# Editing a minibinder against a Dyella protein

The starting design is a 94-residue minibinder that rests its N-terminal loop, one face of a small sheet and a helix against a halobacterial output domain-containing protein from Dyella. Every structure and outcome described here comes from computational prediction, not measurement.

Target, possibly one domain of the protein: MDTPTGPVTLLPSASSAPDAVSPATGGDEAVIRQVGAVIRRHQLTSLADTCLDYLVDNADGATVNVDVHEKHDTVCGGDPETSPRLFSFKLDRASGQLTTDALDLADGDFQPIQ

Starting design: GEALRRLATFDLKVSYINAHGRPMNDTVRVLVYRKGDRIRADVNAALRSEIEEELREFSRDVLSKYPFRSPEEAAEFVRDFLSNYPDIYSVTEQ

The two are predicted to dock like this:
């Protein structure tokens, strides 16, 4: 008998057990606000905040990965069938250090950003 | 900005020969998400820079645009891409 992973869909989460204390949505919102503030402070894109979408990977307890995508719809423009990735962020949970590839897209190296 | 809805995560174990001729094992994570009524995917990996760069291009050009029918199809696309990369000699899920 497989582990009861919930009744909904076929996918087992690789990290289903890290912590039930805080909602994953709550943690994602805090990281998204932090990353959004950094994007605006450094003017990493001319797209409006409402035209950015975030894909948060919280499964690694040591590092949070955030991929920032263009939102394509009738308001934001672009091809509605696509949502290209602009750049990504990594947050080291222990140190609070944030790194991004937005400063060196040619080489793809992640560099510190505040 | 809005959080994208996560549907699935797959870990692919990748065995490859690095630039120094040494065998390495790393993980490529496939993140499957919902955009409207469509399924899309992205990848997260810590591979050597050349492989990681090409994988990011594949994600941008293919995974973010392809109309996947299931999360498993997205994982298959990534596995197929990695399996055809010249320095990678093994790709296994989990």
């Amino acid at each position: 008998m497989d582990t009861p992973t919930g009744p909904v869909t076929l996918l087992p989460s690789a990290s289903s057990a890290p912590d039930a204390v805080s909602p994953a949505t709550g943690g994602d919102e805090a990281v998204i606000r932090q990353v959004g503030a950094v994007i605006r402070r450094h003017q990493l894109t001319s797209l409006a905040d409402t035209c950015l979408d975030y894909l948060v990977d919280n499964a690694d307890g040591a590092t949070v990965n955030v991929d920032v995508h263009e939102k394509h719809d009738t308001v934001c423009g672009g091809d509605p069938e696509t949502s290209p990735r602009l750049f990504s962020f990594k947050l080291d949970r222990a140190s609070g250090q944030l790194t991004t590839d937005a400063l060196d897209l040619a080489d793809g190296d992640f560099q510190p950003i505040q | 900005g809005e959080a994208l809805r996560r549907l699935a995560t797959f870990d692919l174990k990748v065995s490859y020969i690095n630039a120094h001729g040494r065998p390495m094992n790393d993980t490529v994570r496939v993140l499957v998400y919902r955009k409207g009524d469509r399924i899309r995917a992205d990848v997260n990996a810590a591979l050597r820079s050349e492989i990681e760069e090409e994988l990011r291009e594949f994600s941008r050009d293919v995974l973010s645009k392809y109309p996947f029918r299931s999360p498993e199809e997205a994982a298959e696309f990534v596995r197929d891409f990695l399996s055809n990369y010249p320095d990678i000699y093994s790709v296994t899920e989990q």

Binder E2 and L4 form backbone hydrogen bonds with the target strand carrying L52 and Y54. Binder L4, L31 and Y33 pack around target L55, while binder R38, R40 and K65 meet a target loop at E81 and T82. Each trial edits the template, the best binder so far.

Trial 1. The edits are E2D, A3I, A8W and D42N. E2 pairs with the target strand, A3 grazes target I32 and Y54, A8 has no steady partner, and D42 hydrogen-bonds to target H69. The set is computed to be unfavorable. No reliable pose emerges, so contacts cannot identify the cause.

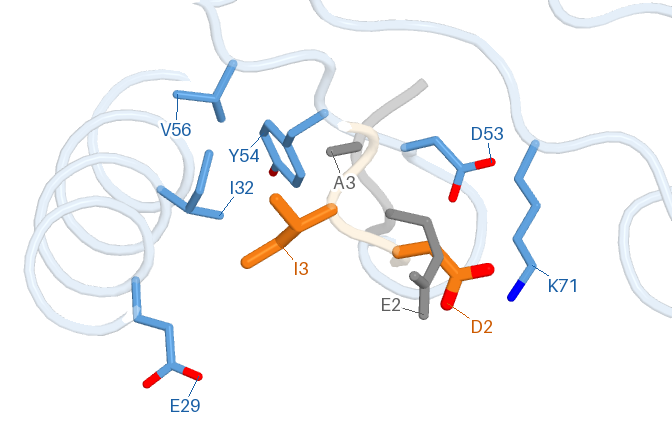
E2D and A3I near target I32, D53 and Y54, with old side chains gray, new ones orange and target residues blue. Throughout, dashed lines are the polar contacts of just the one model drawn; the text counts only contacts that most of the models share.

Trial 2. E2S changes the same strand-pairing residue, and K35S shortens a lysine touching target H72 and S83. The result is computed to be about neutral, and the template stays. S2 keeps the backbone bonds and adds a hydrogen bond to target D53, while S35 loses contact. Gain and loss may cancel.

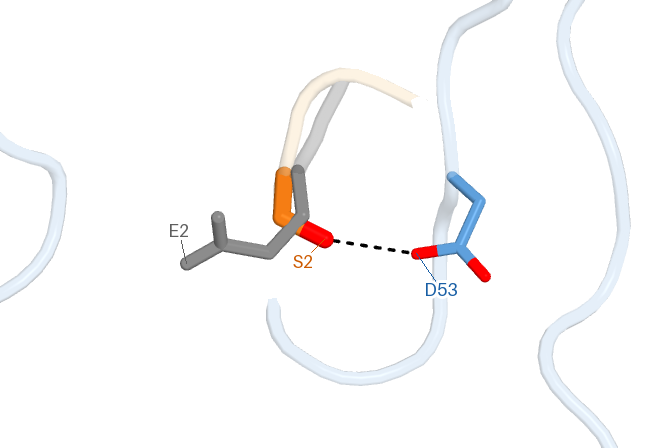
E2S beside target D53.

Trial 3. G1A, L7K, A8D and R40E come together. G1 bonds to the backbone of target D49, R40 forms a salt bridge with target E81, and the other two lack steady contacts. This variant is computed to be unfavorable and cannot be placed confidently. Repulsion between E40 and target E81 is one plausible cause.

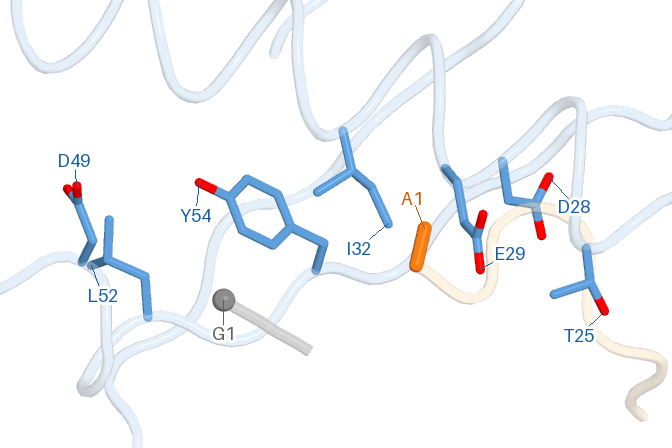
G1A, overlaid on the template's pose, near target D49 and L52.

Trial 4. E2I, L7M, Y33L and A45M alter the strand-pairing E2, the unengaged L7, Y33 against target L55, and A45 at the edge of target K90. The combination is computed to be unfavorable. Its placement is uncertain, leaving the loss unexplained.

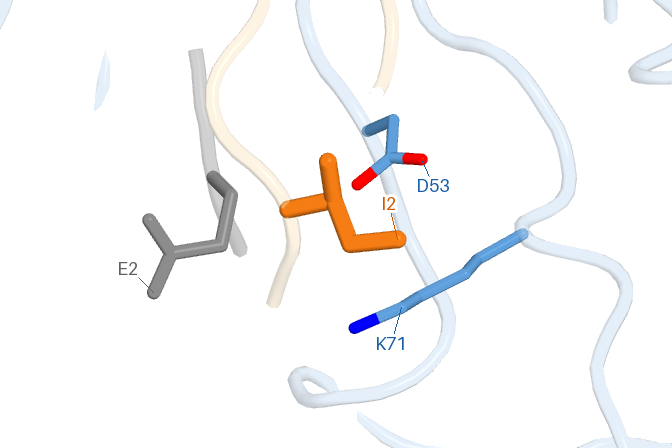
E2I, overlaid on the template's pose, near target D53 and K71.

Trial 5. E2S is joined by R40F, S64D and R69E. E2 pairs with the target strand, R40 bridges to target E81, S64 skims that loop, and R69 has no steady partner. The set is computed to be strongly favorable and becomes the template. In a shifted pose, F40 lies against target E81, T82 and S83. D64 packs against target S83 and P84 and bonds to the target backbone at S83 and R85. S2 hydrogen-bonds to target D53 and K71, binder K35 gains a salt bridge to target D53, and E69 stays unengaged. Since E2S also appears in a neutral trial, a closer fit to the loop seems the likelier explanation, though no edit is isolated.

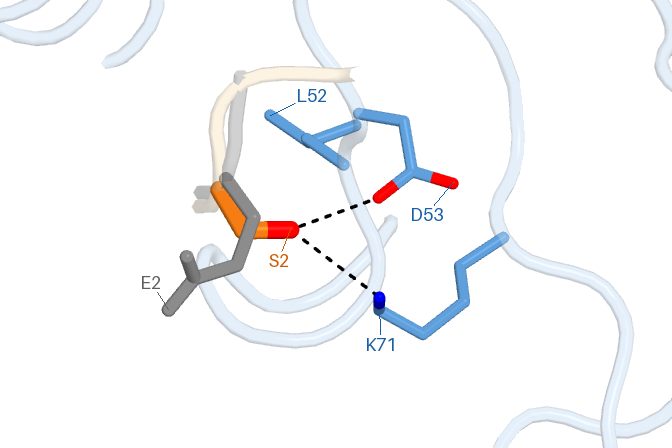
E2S among target L52, D53 and K71.

Trial 6. The edits are S2K, L4I, R6I and K65R. S2, L4 and R6 line the target strand from L52 to V56, R6 also bridges to target D28, and K65 touches target T82. The change is computed to be strongly unfavorable. K2 now pairs with target V56, I4 meets target D28 and I32, I6 rests on target Y54, and R65 disengages. The N-terminus appears to have slipped out of its alignment with the strand.

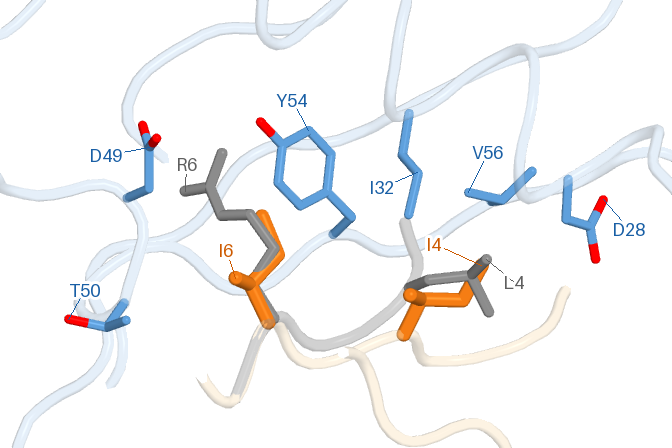
R6I and L4I near target D28, I32 and Y54, with the old binder overlaid on the new pose.

Trial 7. S2I, L4R, K35H and F40S replace three residues touching target D53, plus the ring lying on the target loop. Together they are computed to be strongly unfavorable, with no dependable pose. Putting charge beside target L55 and removing the ring could each undermine packing.

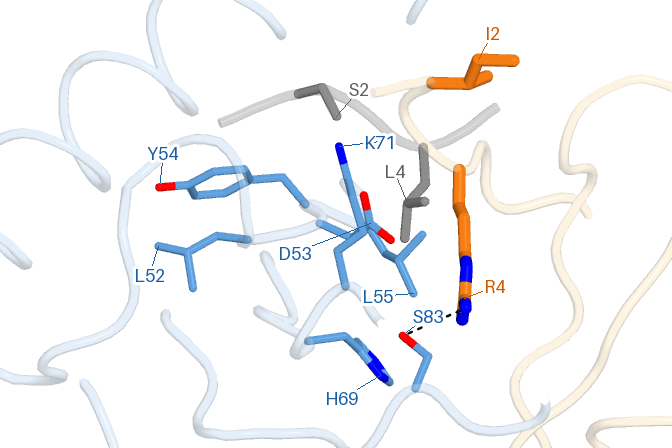
L4R and S2I near target D53, L55 and H69.

Trial 8. L31Y enlarges a residue resting on target L55 and D57, and N44W one resting on target N65. The pair is computed to be strongly unfavorable. Y31 and W44 gain hydrogen bonds to target D57 and D67 respectively, but binder S2 loses target K71 and binder K35 loses target D53. The larger rings may disturb the fit elsewhere, so added bonds need not mean improvement.

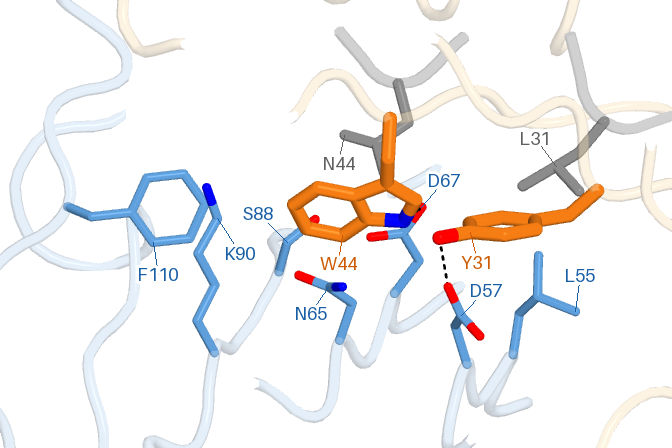
N44W and L31Y near target L55, D57, N65 and D67.

Trial 9. A3R and A45D change marginal contacts, while L4H and F40L change residues packed against the target's strand and loop. This is computed to be strongly unfavorable, and the binder finds no convincing position. Histidine may be too polar to replace leucine beside target L55.

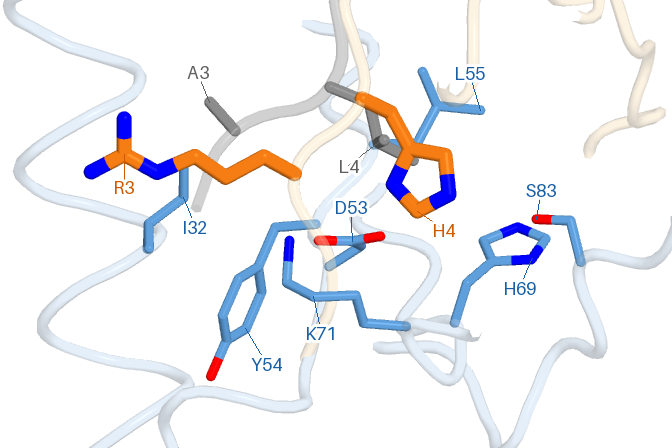
L4H and A3R, overlaid on the template's pose, near target Y54, L55 and H69.

Trial 10. L4Q, R6K, R38D and N44M replace residues whose target partners include L55, D28, E81 and N65, respectively. The outcome is computed to be strongly unfavorable. The pose moves, Q4 hydrogen-bonds to target D53, and M44 packs more widely, but the salt bridges from binder positions 6 and 38 disappear. Losing these pairings on an acidic surface probably contributes.

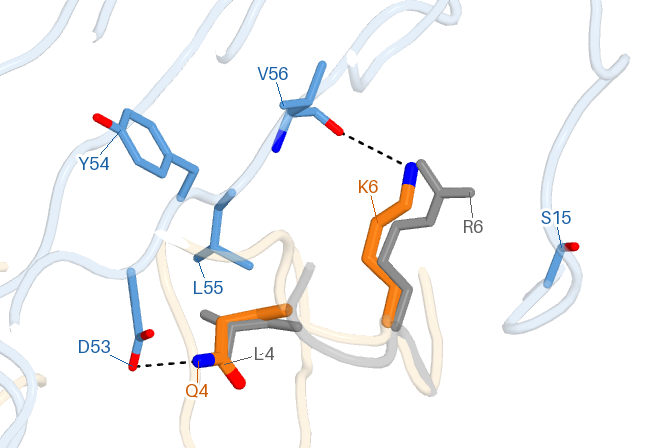
R6K and L4Q near target D53, L55 and V56, with the old binder overlaid on the new pose.

Trial 11. G1N, S2L, A3K and L4M rewrite the segment that bonds to target D49, L52 and Y54. The new segment is computed to be strongly unfavorable and yields no trustworthy pose. Although these bonds use the backbone, side chains likely help hold it in place.

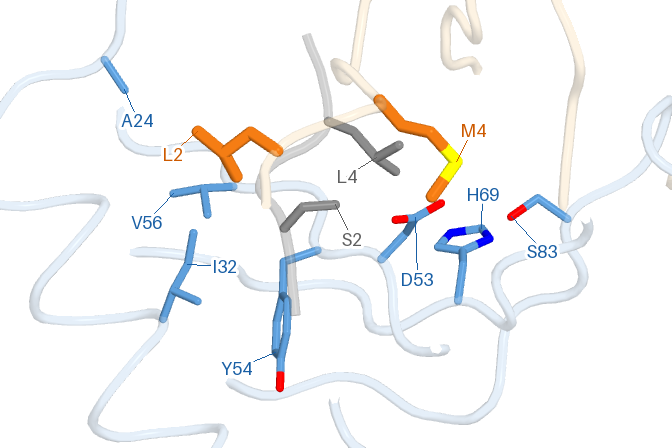
L4M and S2L near target D53, Y54 and H69.

Trial 12. S2K and L4Q change the serine bonded to target D53 and K71 and the leucine against target L55 and H69. These two edits are computed to be strongly unfavorable, leaving placement uncertain. Every trial replacing L4 fares badly, which suggests that its shape and hydrophobicity both matter, although it never changes alone.

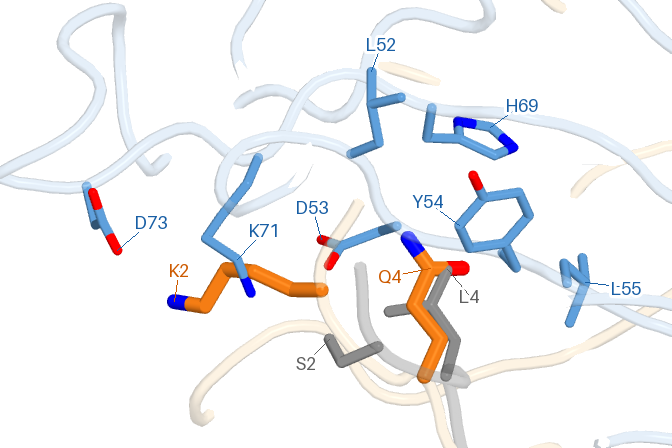
L4Q and S2K, overlaid on the template's pose, near target D53, L55 and K71.

Trial 13. The edits are Y16A, N44R, E57Y and F77A. Of the old residues, only N44 steadily touches the target, at N65. The set is computed to be favorable, and all four edits enter the template. R44 keeps that contact and forms a salt bridge with target D57, despite the nearby positive charge of target K90. Binder R38 gains target P80 and binder R48 bridges to target D109, while binder L31 leaves target L55. Better charge pairing is a likely reason, though the other three edits could act indirectly.

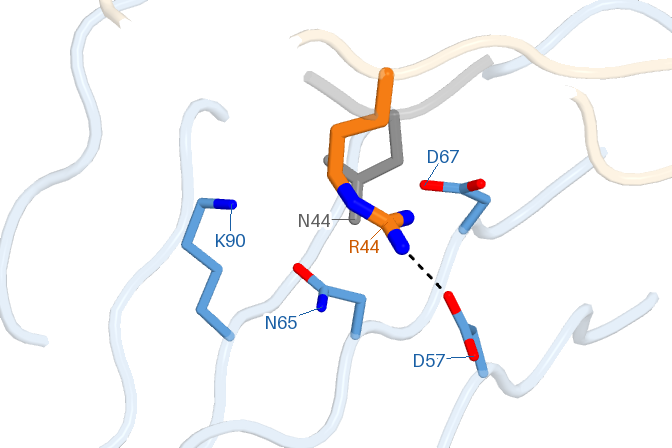
N44R among target D57, N65, D67 and K90.

Trial 14. Y33E, F40Y, R44K and D64A are combined. Y33 touches target L55, H69 and S83, R44 bridges to target D57, and F40 and D64 hold the target loop. The variant is computed to be strongly unfavorable and has no reliable pose. Exchanging the ring at 33 for a charge may cost most, but the other edits cloud that reading.

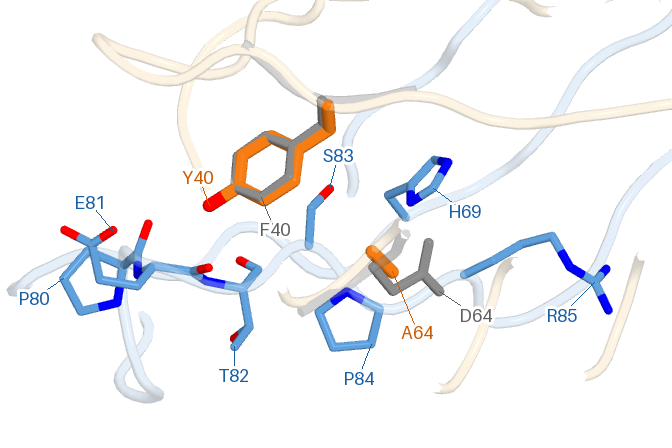
D64A and F40Y, overlaid on the template's pose, beside the target loop from P80 to R85.

Trial 15. R29E reverses a charge paired with target D57, and Y33E replaces the ring on target L55 and H69. The effect is computed to be strongly unfavorable, again without a confident placement. Two new carboxylates plausibly repel this acidic face while giving up a salt bridge and packing.

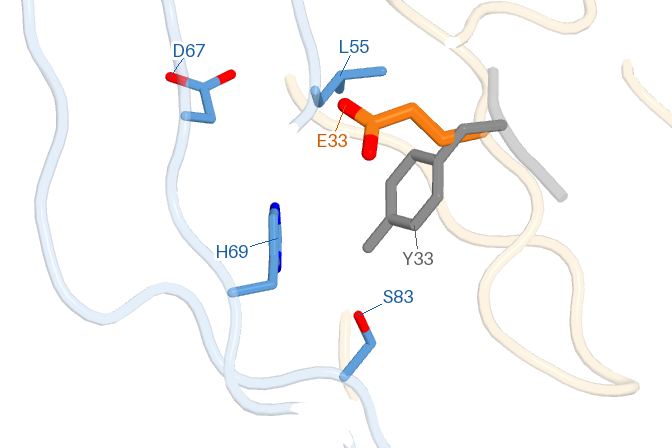
Y33E, overlaid on the template's pose, near target L55, D67, H69 and S83.

Trial 16. K35S shortens a lysine contacting target D53, E70 and S83, and R48K swaps the partner of target D109. Computed to be favorable, the pair is carried into the template. The pose shifts, S35 only brushes target D53, and K48 keeps the salt bridge while adding a hydrogen bond to the backbone of target D107. Binder L4 regains packing against target H69. These gains may explain the result, and together with trial 2 it suggests that K35 is dispensable.

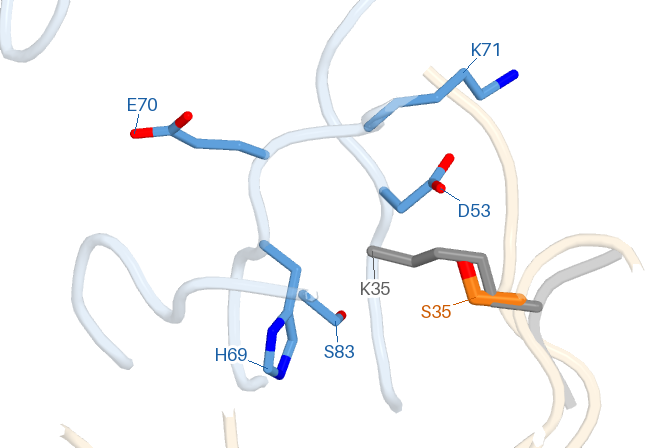
K35S near target D53, E70 and S83.

Trial 17. F40Q and D64Y replace residues that together cover the target loop from E81 to R85. The exchange is computed to be strongly unfavorable. In an altered pose, Q40 only bonds to the backbone of target E81, Y64 only packs against target P84, and binder Y33 loses its hydrogen bonds. A looser fit to the loop is the probable cause.

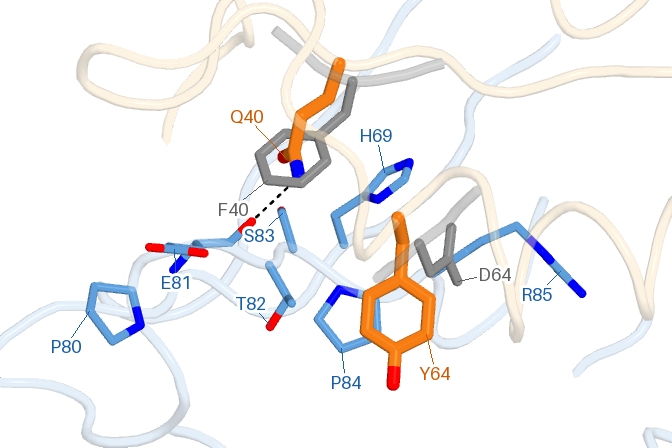
D64Y and F40Q beside target E81, S83, P84 and R85.

The best design is the template from trial 16, computed to be strongly favorable relative to the start. It carries E2S, Y16A, K35S, R40F, N44R, R48K, E57Y, S64D, R69E and F77A.

Final design: GSALRRLATFDLKVSAINAHGRPMNDTVRVLVYRSGDRIFADVRAALKSEIEEELRYFSRDVLDKYPFESPEEAAEAVRDFLSNYPDIYSVTEQ

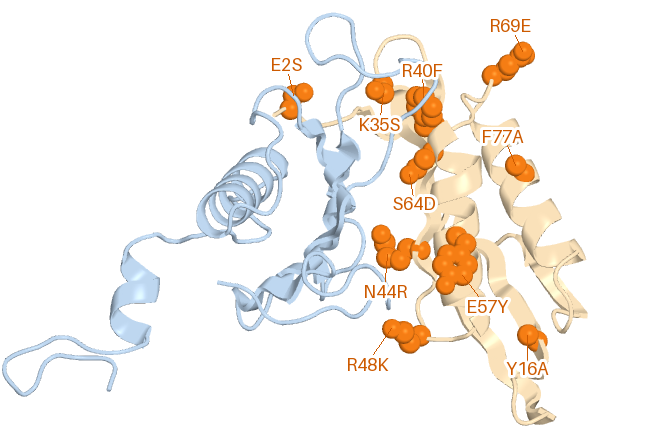
The final complex, with the target pale blue, the binder pale orange and side chains that differ from the start as orange spheres.

The predictions favor a binder that holds both the target's L52 to D57 strand and its P80 to R85 loop. Along the strand, they favor backbone pairing through a small polar S2 and a hydrophobic L4, with aromatic Y33 covering target L55 and H69. At the loop, they favor phenylalanine at binder position 40 for packing and aspartate at 64 for hydrogen bonding. Around these sites, positive side chains meet acids: binder R29 and R44 with target D57, binder R38 with target E81, and binder K48 with target D109. Binder position 35 can be small.

The predictions disfavor replacing binder L4, putting long or hydrophobic side chains in place of S2, placing acids at 29, 33, 38 or 40, and adding large rings at 31 and 44 together. Because every trial combines edits, each single-position preference remains an inference.